Biochemist: The target is an oxidoreductase molybdopterin-binding domain-containing protein from Acetobacteraceae: MRRVTRRLRGVVPALALLLLGFAARADMAPHAAAAPPSAIIIIGDGGKTVSLGAEDFAKLARVRVEVSFATEHGPRHAVFEGPLLWTLLGESGVIDLAKPRGTVGRVVIVTGWDGYRVALALGEIAPQFEGKQVIVAERKDGQALEAGHFRLVVPGDKMGGRSLRDVARITVNEGQESPP

The starting antibody Fv, with heavy (HC) and light (LC) chains each numbered sequentially: VH: QVQLTESGPGLVAPSQSLSITCTVSGFSSALLIVHWVRQPPGKGLEWLVVIRSDGSTNYNSALKSRLSISKDNSKSQVFLKMNSLQTDDTAMYYCARLESMSYWGQGTTLTVSS VL: DIELTQSPATLSVTPGDSVSLSCRASQSVYAVLHWYQQKSHESPRLLIKYATTLESGIPSRFSGSGSGTDFTLSINSVETEDFGMYFCQQMSSSSYTFGGGTKLEIK

Predicted starting complex, target first:
């Protein structure tokens, strides 16, 4: 009887991990009233917008990137495919990628359907600067993601915090007031 | 899937106006970004104008005074007008779609001759 | 307007040769430069966008490089289907321009 109780309590860590998983999903639930993502909204300089769905993405060239990053559950490895974020911004027609002196001062904010946000300097993805091949992926490990579920993939990161699931909105901020 | 079809008058007298239509099929109106490009016989490509989904435009600076562009979003049609035609406006006229011009029509020939 | 100068005007090669085509801008176009192929009596075909990104369906023997003012289109082991005109185009200004083209022809 005592050995059974110790073994049941030895399972608590695995149950806690499951509960943390459920708790994390529950914490994201504040966006449950919002419609599921079916398109990505790009908001450019001056408030111009465009809405891109899976059909639009299917017409863009894909780039294949391999990533390896640490998570709370150990390292993750995957191959993702999708258009470069730089190309997506350019093809949107609402962002001027050749604006003089505007690249180094601009920030891309990527927001998930659950409200999670990732910031990137525009210069880190620009081919004339760092040229990091950040993509908005529609495929993982040779398989299509669920329709309307796009993933931000930032190659070279050691932690997975900029790997954003279910991209809903991409905003390019320009002409910012003074920094804090 | 994405098709662009140019249609126009073919033969026009000098000093007249050109009106040509680009009909785009198989693509959502969210990315209705259409360029016009022309090519005189035996010569290179000359970009004319772009219209975007939100109605914003850019024009070839040398031709801007003679060009206008408009669209009908419900029919995915784009209309190019060019005034005061001259014989050197004789060219193949193409429409092309997306900012990087990923999709091209077959073109329509305009001959400006008396 | 930004002038694009393509060189050489004509390039005569044997199938299997590797070649490089040059496009030079009169001022920086950053990376907003595209490459097109046009075969006789056909519409232009996009090859490379944003200087380096290969368009879907384009053979991997094509590649693009450069930024700022100097750009190169490379064809590794030219095939007979590659002969034709090649144009660069900038979209960094409000008035877009094409280069004058390079003719790739069989020797």
């Amino acid at each position: 009887m005592r050995r059974v109780t110790r073994r049941l309590r030895g399972v608590v860590p695995a149950l806690a991990l499951l509960l943390l998983g459920f708790a994390a999903r529950a914490d994201m639930a504040p966006h449950a009233a919002a419609a599921p993502p079916s398109a990505i909204i790009i908001i450019g300089d001056g408030g111009k917008t465009v809405s891109l769905g899976a059909e639009d993405f299917a017409k863009l060239a894909r780039v294949r990137v391999e990533v390896s990053f640490a998570t709370e559950h150990g390292p993750r490895h995957a191959v993702f495919e999708g258009p470069l974020l730089w190309t997506l911004l350019g093809e949107s027609g609402v962002i001027d990628l050749a604006k003089p002196r505007g690249t180094v001062g601009r920030v891309v904010i990527v927001t998930g359907w659950d409200g999670y946000r990732v910031a990137l300097a525009l210069g880190e993805i620009a081919p004339q600067f760092e040229g990091k091949q950040v993509i908005v992926a529609e495929r993982k490990d040779g398989q299509a993601l669920e329709a309307g579920h796009f993933r931000l993939v930032v190659p070279g990161d050691k932690m997975g915090g900029r790997s954003l699931r279910d991209v809903a909105r991409i905003t390019v901020n320009e002409g910012q007031e003074s920094p804090p | 899937q994405v098709q662009l079809t140019e249609s126009g008058p073919g033969l026009v007298a000098p000093s007249q106006s050109l009106s040509i239509t680009c009909t785009v099929s198989g693509f959502s109106s969210a990315l209705l970004i259409v360029h016009w490009v022309r090519q005189p016989p035996g010569k290179g490509l000359e970009w004319l104008v772009v219209i975007r989904s939100d109605g914003s435009t850019n024009y070839n600076s040398a031709l801007k005074s003679r060009l206008s562009i408009s669209k009908d979003n419900s029919k995915s049609q784009v209309f190019l007008k060019m005034n005061s035609l001259q014989t050197d406006d004789t060219a193949m006229y193409y429409c092309a779609r997306l900012e990087s011009m990923s999709y091209w029509g077959q073109g329509t020939t305009l001959t400006v001759s008396s | 307007d930004i002038e694009l100068t393509q060189s050489p005007a004509t390039l005569s090669v044997t199938p299997g040769d590797s070649v490089s085509l040059s496009c030079r801008a009169s001022q920086s176009v950053y990376a907003v430069l595209h490459w097109y192929q046009q075969k006789s009596h056909e519409s232009p075909r996009l090859l490379i966008k944003y200087a380096t990104t290969l368009e879907s369906g384009i053979p991997s023997r094509f590649s693009g490089s450069g930024s700022g003012t100097d750009f190169t289109l490379s064809i590794n082991s030219v095939e007979t289907e590659d002969f034709g005109m090649y144009f660069c185009q900038q979209m960094s200004s409000s008035s877009y321009t094409f280069g004058g083209g390079t003719k790739l022809e069989i020797k």

Structural biologist: All structures and outcomes here are computed predictions, not measurements.

Biochemist: The first round mutates HC F to K at position 27 and LC S to W at position 56. How does that rank against the start?

Structural biologist: They look equivalent in the prediction, so the start remains the working design. HC K27 forms a salt bridge with target E55, which phenylalanine only grazes, and LC W56 rests against target A61. The added contacts bring no evident benefit.

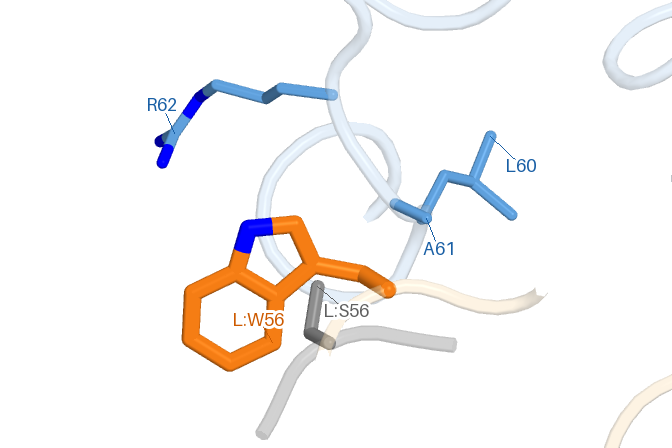
LC S to W at position 56, old side chain gray and new orange, with target L60, A61 and R62 in blue. In every panel, a dashed line is a polar contact in that particular model; the text goes by what most predictions agree on, which may be fewer bonds.

Biochemist: Is HC L to V at position 31, with HC S to D at position 56, better or worse?

Structural biologist: Far worse, with no reliable pose predicted. HC L31 packs against target L52 and D56, which shorter valine may not reach. HC S56 only brushes target K48, but either mutation could be responsible.

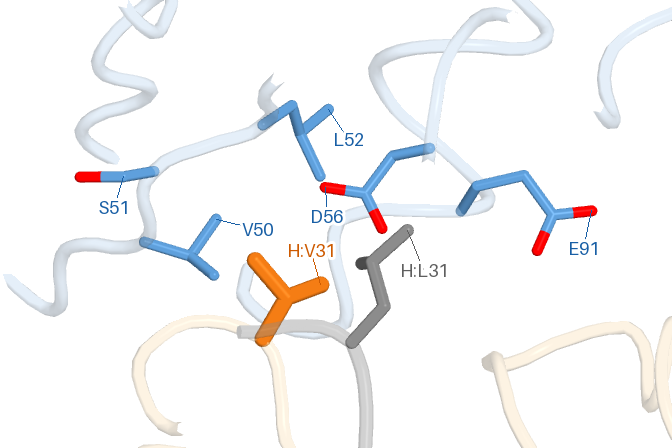
HC L to V at position 31, near target L52, D56 and E91.

Biochemist: Does the hold change with HC Y to L at position 103 and LC A to T at position 31?

Structural biologist: It is predicted to weaken greatly, leaving no dependable pose. Leucine lacks the hydroxyl for HC Y103's hydrogen bond to the target K59 backbone, and threonine may crowd target P127, where LC A31 sits.

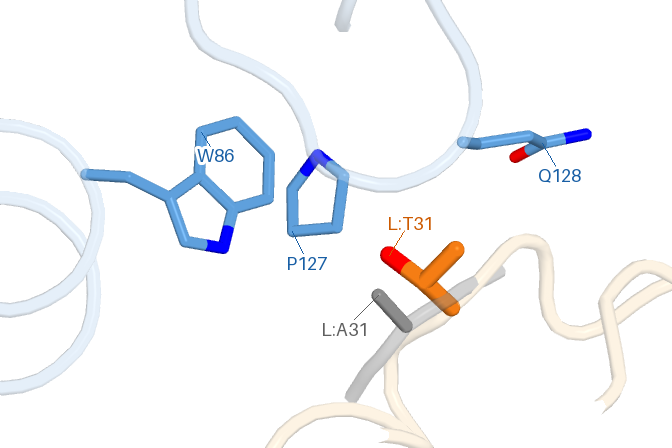
LC A to T at position 31, near target W86, P127 and Q128.

Biochemist: Rank three HC mutations together: F to K at position 27, L to D at position 32 and E to Q at position 99.

Structural biologist: The variant is predicted to bind more strongly and becomes the working design. HC D32 makes a salt bridge with target K59, where leucine has no steady contact. HC Q99 keeps the backbone hydrogen bond to target E91 while removing a negative charge beside it. HC K27 barely meets the target, but HC S29 gains hydrogen bonds to target D56 and K59. Better charge matching is plausible, though no mutation is isolated.

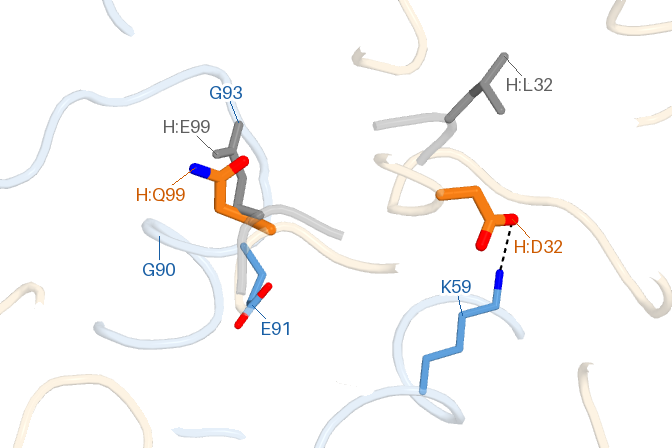
HC E to Q at position 99 and L to D at position 32, with target K59 and E91.

Biochemist: Would LC S to W at position 56 and LC S to D at position 93 help or hurt?

Structural biologist: Hurt, in the prediction. LC position 56 touches target A61 either way, and LC position 93 has no steady contact. HC Y103 loses its bond to target K59 and LC Y50 leaves target L97, for no obvious local reason.

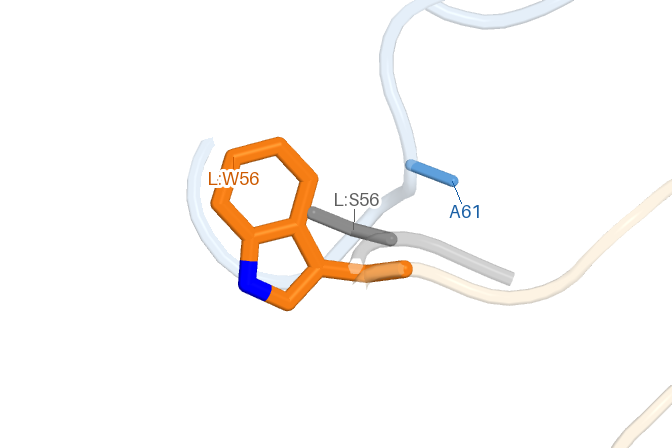
LC S to W at position 56, beside target A61.

Biochemist: What if we make those two LC mutations plus HC S to D at position 56?

Structural biologist: Predicted binding falls far below the working design's, with no credible pose. The extra aspartate seems to deepen the loss, although the serine it replaces has no steady contact to explain that.

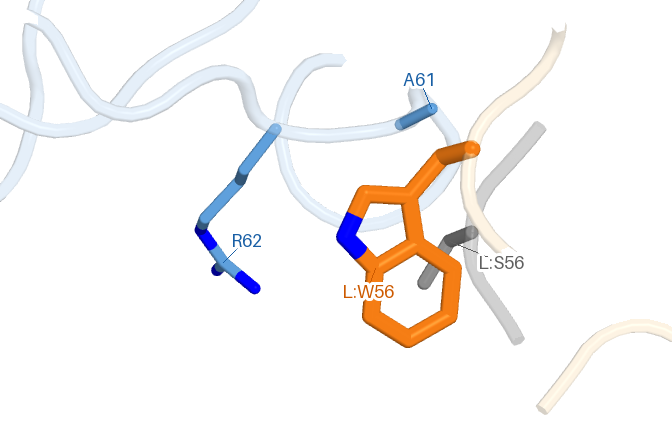
LC S to W at position 56, near target A61 and R62.

Biochemist: With HC S to N at position 29 and HC R to Y at position 52, which design binds more strongly?

Structural biologist: The working design, by a wide predicted margin. HC Y52 packs on target G93, which arginine only skims, but HC N29 loses serine's hydrogen bonds to target D56 and K59. Neighboring HC L31 loses contacts too, suggesting a disturbed loop.

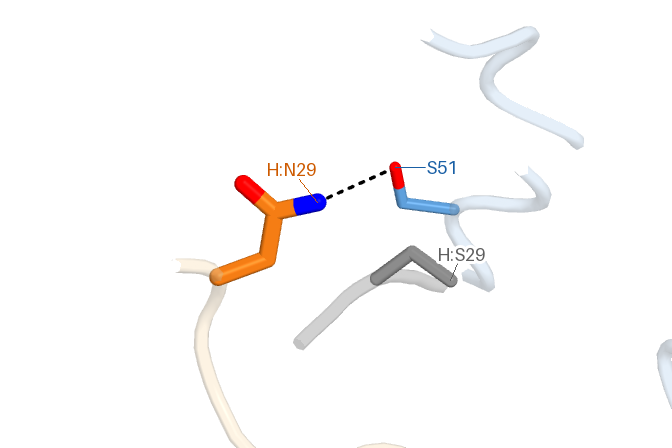
HC S to N at position 29 near target S51, with the old binder overlaid on the new pose.

Biochemist: Better or worse with HC L to A at position 31 and HC D to T at position 32?

Structural biologist: Worse, as modelled. Alanine gives up leucine's packing against target L52, D56, L60 and E91, and neutral threonine loses the salt bridge to target K59. The binder shifts, and the loop's hydrogen bonds to target D56 disappear.

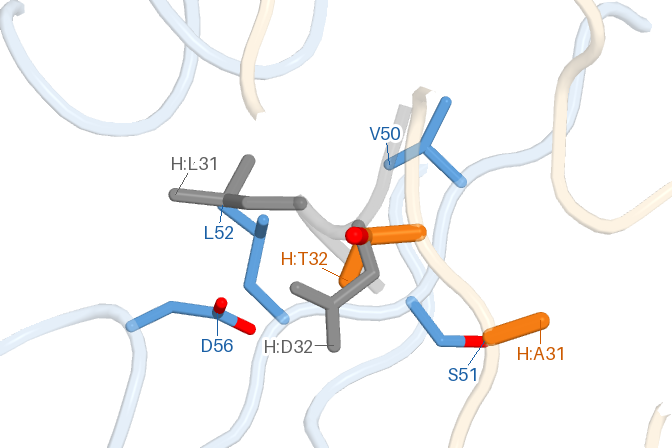
HC L to A at position 31 and D to T at position 32 near target V50, S51, L52 and D56, with the old binder overlaid on the new pose.

Biochemist: Does the grip differ with HC L to V at position 31 and HC Y to H at position 103?

Structural biologist: It is predicted to be far weaker, and no trustworthy pose emerges. Both side chains shorten, so valine may underfill leucine's hydrophobic site and histidine may fall short of the target K59 backbone.

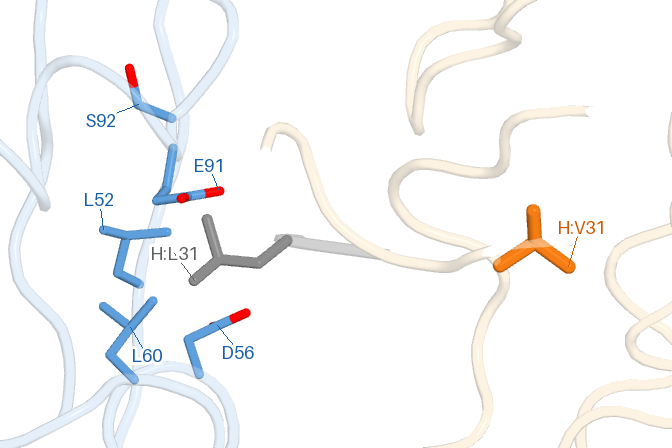
HC L to V at position 31, overlaid on the earlier pose, among target L52, D56, L60 and E91.

Biochemist: How do HC S to A at position 29 and LC Y to L at position 50 rank?

Structural biologist: Far below the working design in predicted binding. Both remove a hydroxyl. HC A29 loses the bonds to target D56 and K59. LC Y50 lies against target W86 and T87 and bonds to the backbone of G90 and E91, whereas leucine keeps only target L97, in a shifted pose.

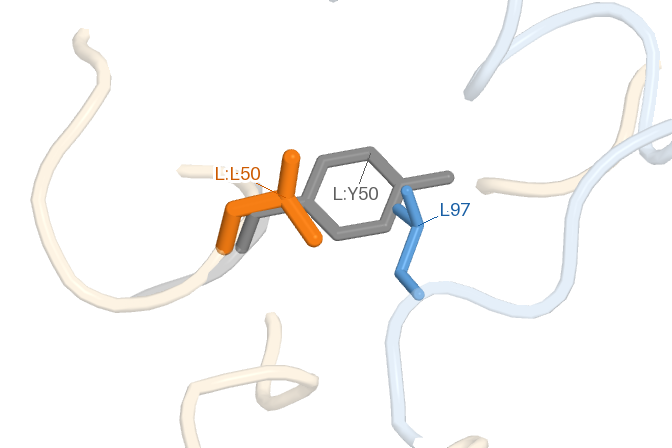
LC Y to L at position 50 beside target L97, with the old binder overlaid on the new pose.

Biochemist: Would HC S to R at position 29 and HC Q to Y at position 99 bind better or worse?

Structural biologist: Far worse, the prediction says, with no convincing pose. Arginine might seem suited to target E55 and D56, but it may not fit serine's space and brings positive charge near target K59. Tyrosine could also crowd target E91.

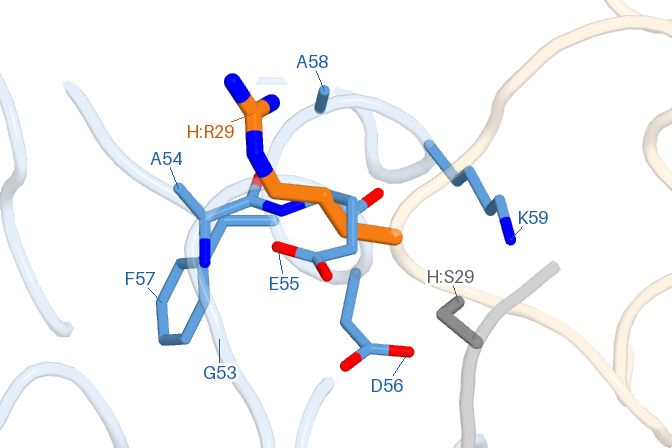
HC S to R at position 29, overlaid on the earlier pose, near target E55, D56 and K59.

Biochemist: Does LC S to W at position 56, with LC M to A at position 91, change the hold?

Structural biologist: Yes, the predicted hold improves, and this becomes the working design. The broad tryptophan ring covers target L60 as well as A61, and LC Y50 gains a hydrogen bond to target E91. LC position 91 has no steady contact, so any effect is probably indirect. Given tryptophan's earlier showings, the credit belongs to the pair.

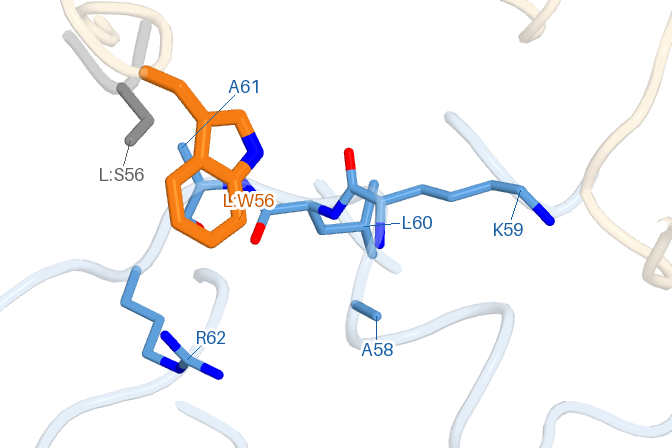
LC S to W at position 56, with target K59, L60 and A61.

Biochemist: Rank three LC mutations: Y to N at position 50, T to S at position 53 and E to G at position 55.

Structural biologist: The working design is predicted to be far stronger, and the variant has no reliable pose. Asparagine lacks the ring that meets target W86 and T87, and serine drops a methyl near target L84. LC E55 only grazes target A61, though glycine may loosen the loop.

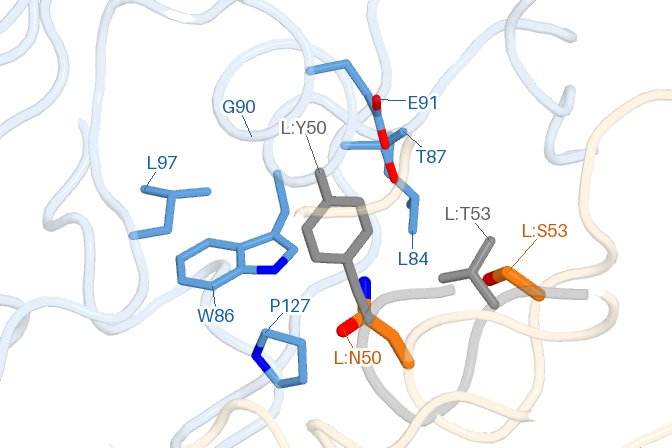
LC Y to N at position 50 and T to S at position 53, with target L84, W86, T87 and E91.

Biochemist: Is HC Q to D at position 99, with LC E to K at position 55, better or worse?

Structural biologist: Predicted worse. HC D99 keeps the backbone bond to target E91 but restores a negative charge beside it, which may repel. LC K55 makes no steady contact, while LC T53 leaves target L84 and LC W56 leaves target L60.

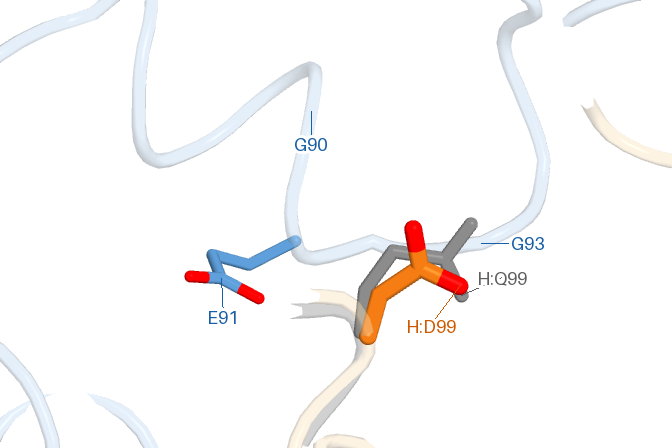
HC Q to D at position 99, near target G90, E91 and G93.

Biochemist: Does swapping in LC K to R at position 49 and LC Y to H at position 50 alter the grip?

Structural biologist: It loosens greatly in the model. Arginine preserves the salt bridge to target E91 and adds packing on T87. Histidine keeps only target W86 and loses tyrosine's hydrogen bonds, making it the likelier cause.

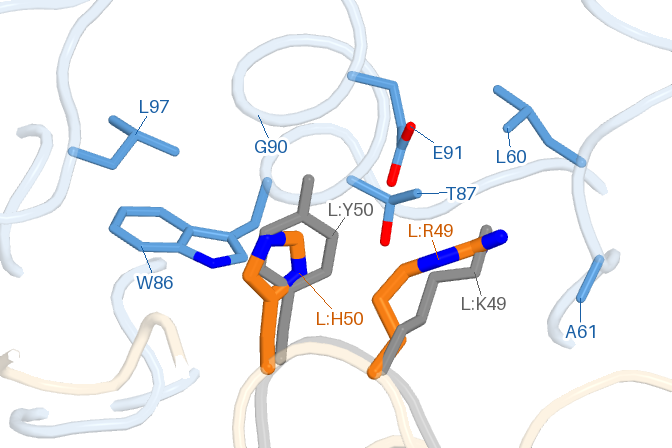
LC Y to H at position 50 and K to R at position 49, with target W86, T87, G90 and E91.

Biochemist: How do HC V to D at position 34 and LC S to D at position 93 rank?

Structural biologist: The variant appears stronger in the prediction and becomes the working design. Neither aspartate steadily touches the target, and LC S93 only brushes target D96. HC Y103 gains packing on target K59 while LC V32 leaves target A98, so the contacts don't really explain the improvement.

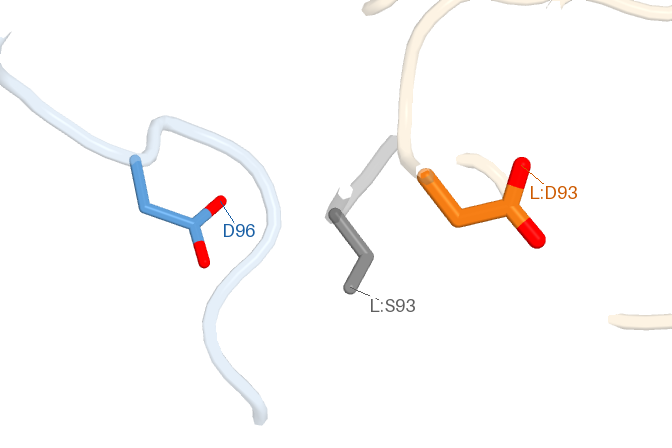
LC S to D at position 93, near target D96.

Biochemist: Better or worse with HC S to I at position 100 and HC Y to G at position 103?

Structural biologist: Far worse in the prediction, with no dependable pose. Isoleucine cannot replace serine's side-chain hydrogen bond to target E91, and glycine removes the ring and hydroxyl that engage target K59.

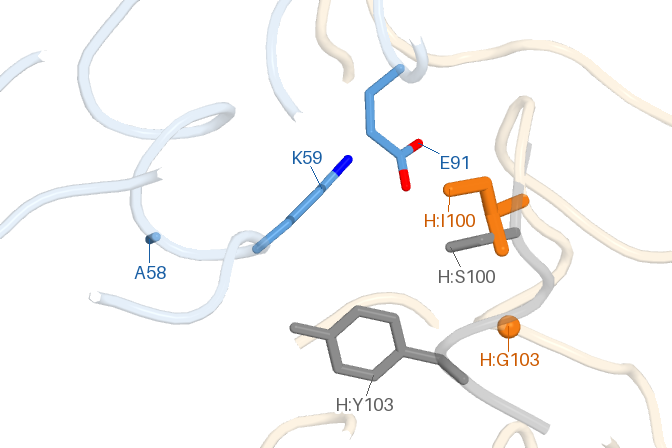
HC S to I at position 100 and Y to G at position 103, with target A58, K59 and E91.

Biochemist: Which design comes out best overall?

Structural biologist: The one carrying HC K27, D32, D34 and Q99 with LC W56, A91 and D93. It has a confidently modelled interface and is predicted to bind far better than the start: VH: QVQLTESGPGLVAPSQSLSITCTVSGKSSALDIDHWVRQPPGKGLEWLVVIRSDGSTNYNSALKSRLSISKDNSKSQVFLKMNSLQTDDTAMYYCARLQSMSYWGQGTTLTVSS VL: DIELTQSPATLSVTPGDSVSLSCRASQSVYAVLHWYQQKSHESPRLLIKYATTLEWGIPSRFSGSGSGTDFTLSINSVETEDFGMYFCQQASDSSYTFGGGTKLEIK

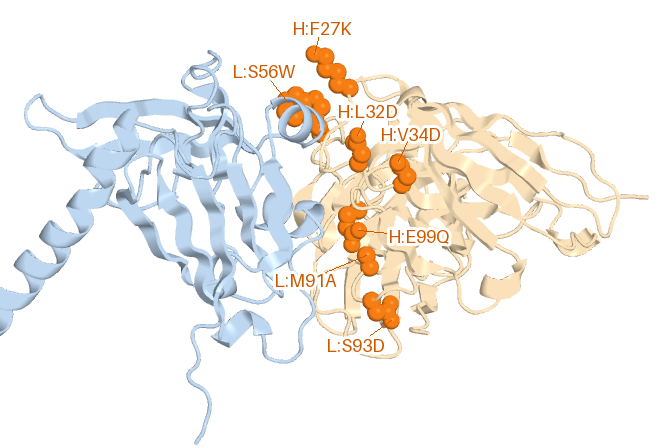
The final complex, target pale blue and binder pale orange, with side chains that differ from the start as orange spheres.

Biochemist: What does this target want from a binder?

Structural biologist: The predictions favor a grip centered on target D56, K59 and E91. Around D56 and K59, that means a small hydroxyl at HC 29, leucine's hydrophobic reach at HC 31, an acid at HC 32 and tyrosine at HC 103. Around E91, they favor neutral glutamine at HC 99, serine at HC 100, a positive charge at LC 49 and tyrosine at LC 50, whose ring also meets target W86 and T87. Tryptophan at LC 56 can cover target A61, but its value seems to depend on accompanying mutations.

They disfavor shortening HC L31, replacing HC S29 or either of those tyrosines, and placing an acid at HC 56 or beside target E91. Since the mutations come in groups, these preferences for single positions remain inferences.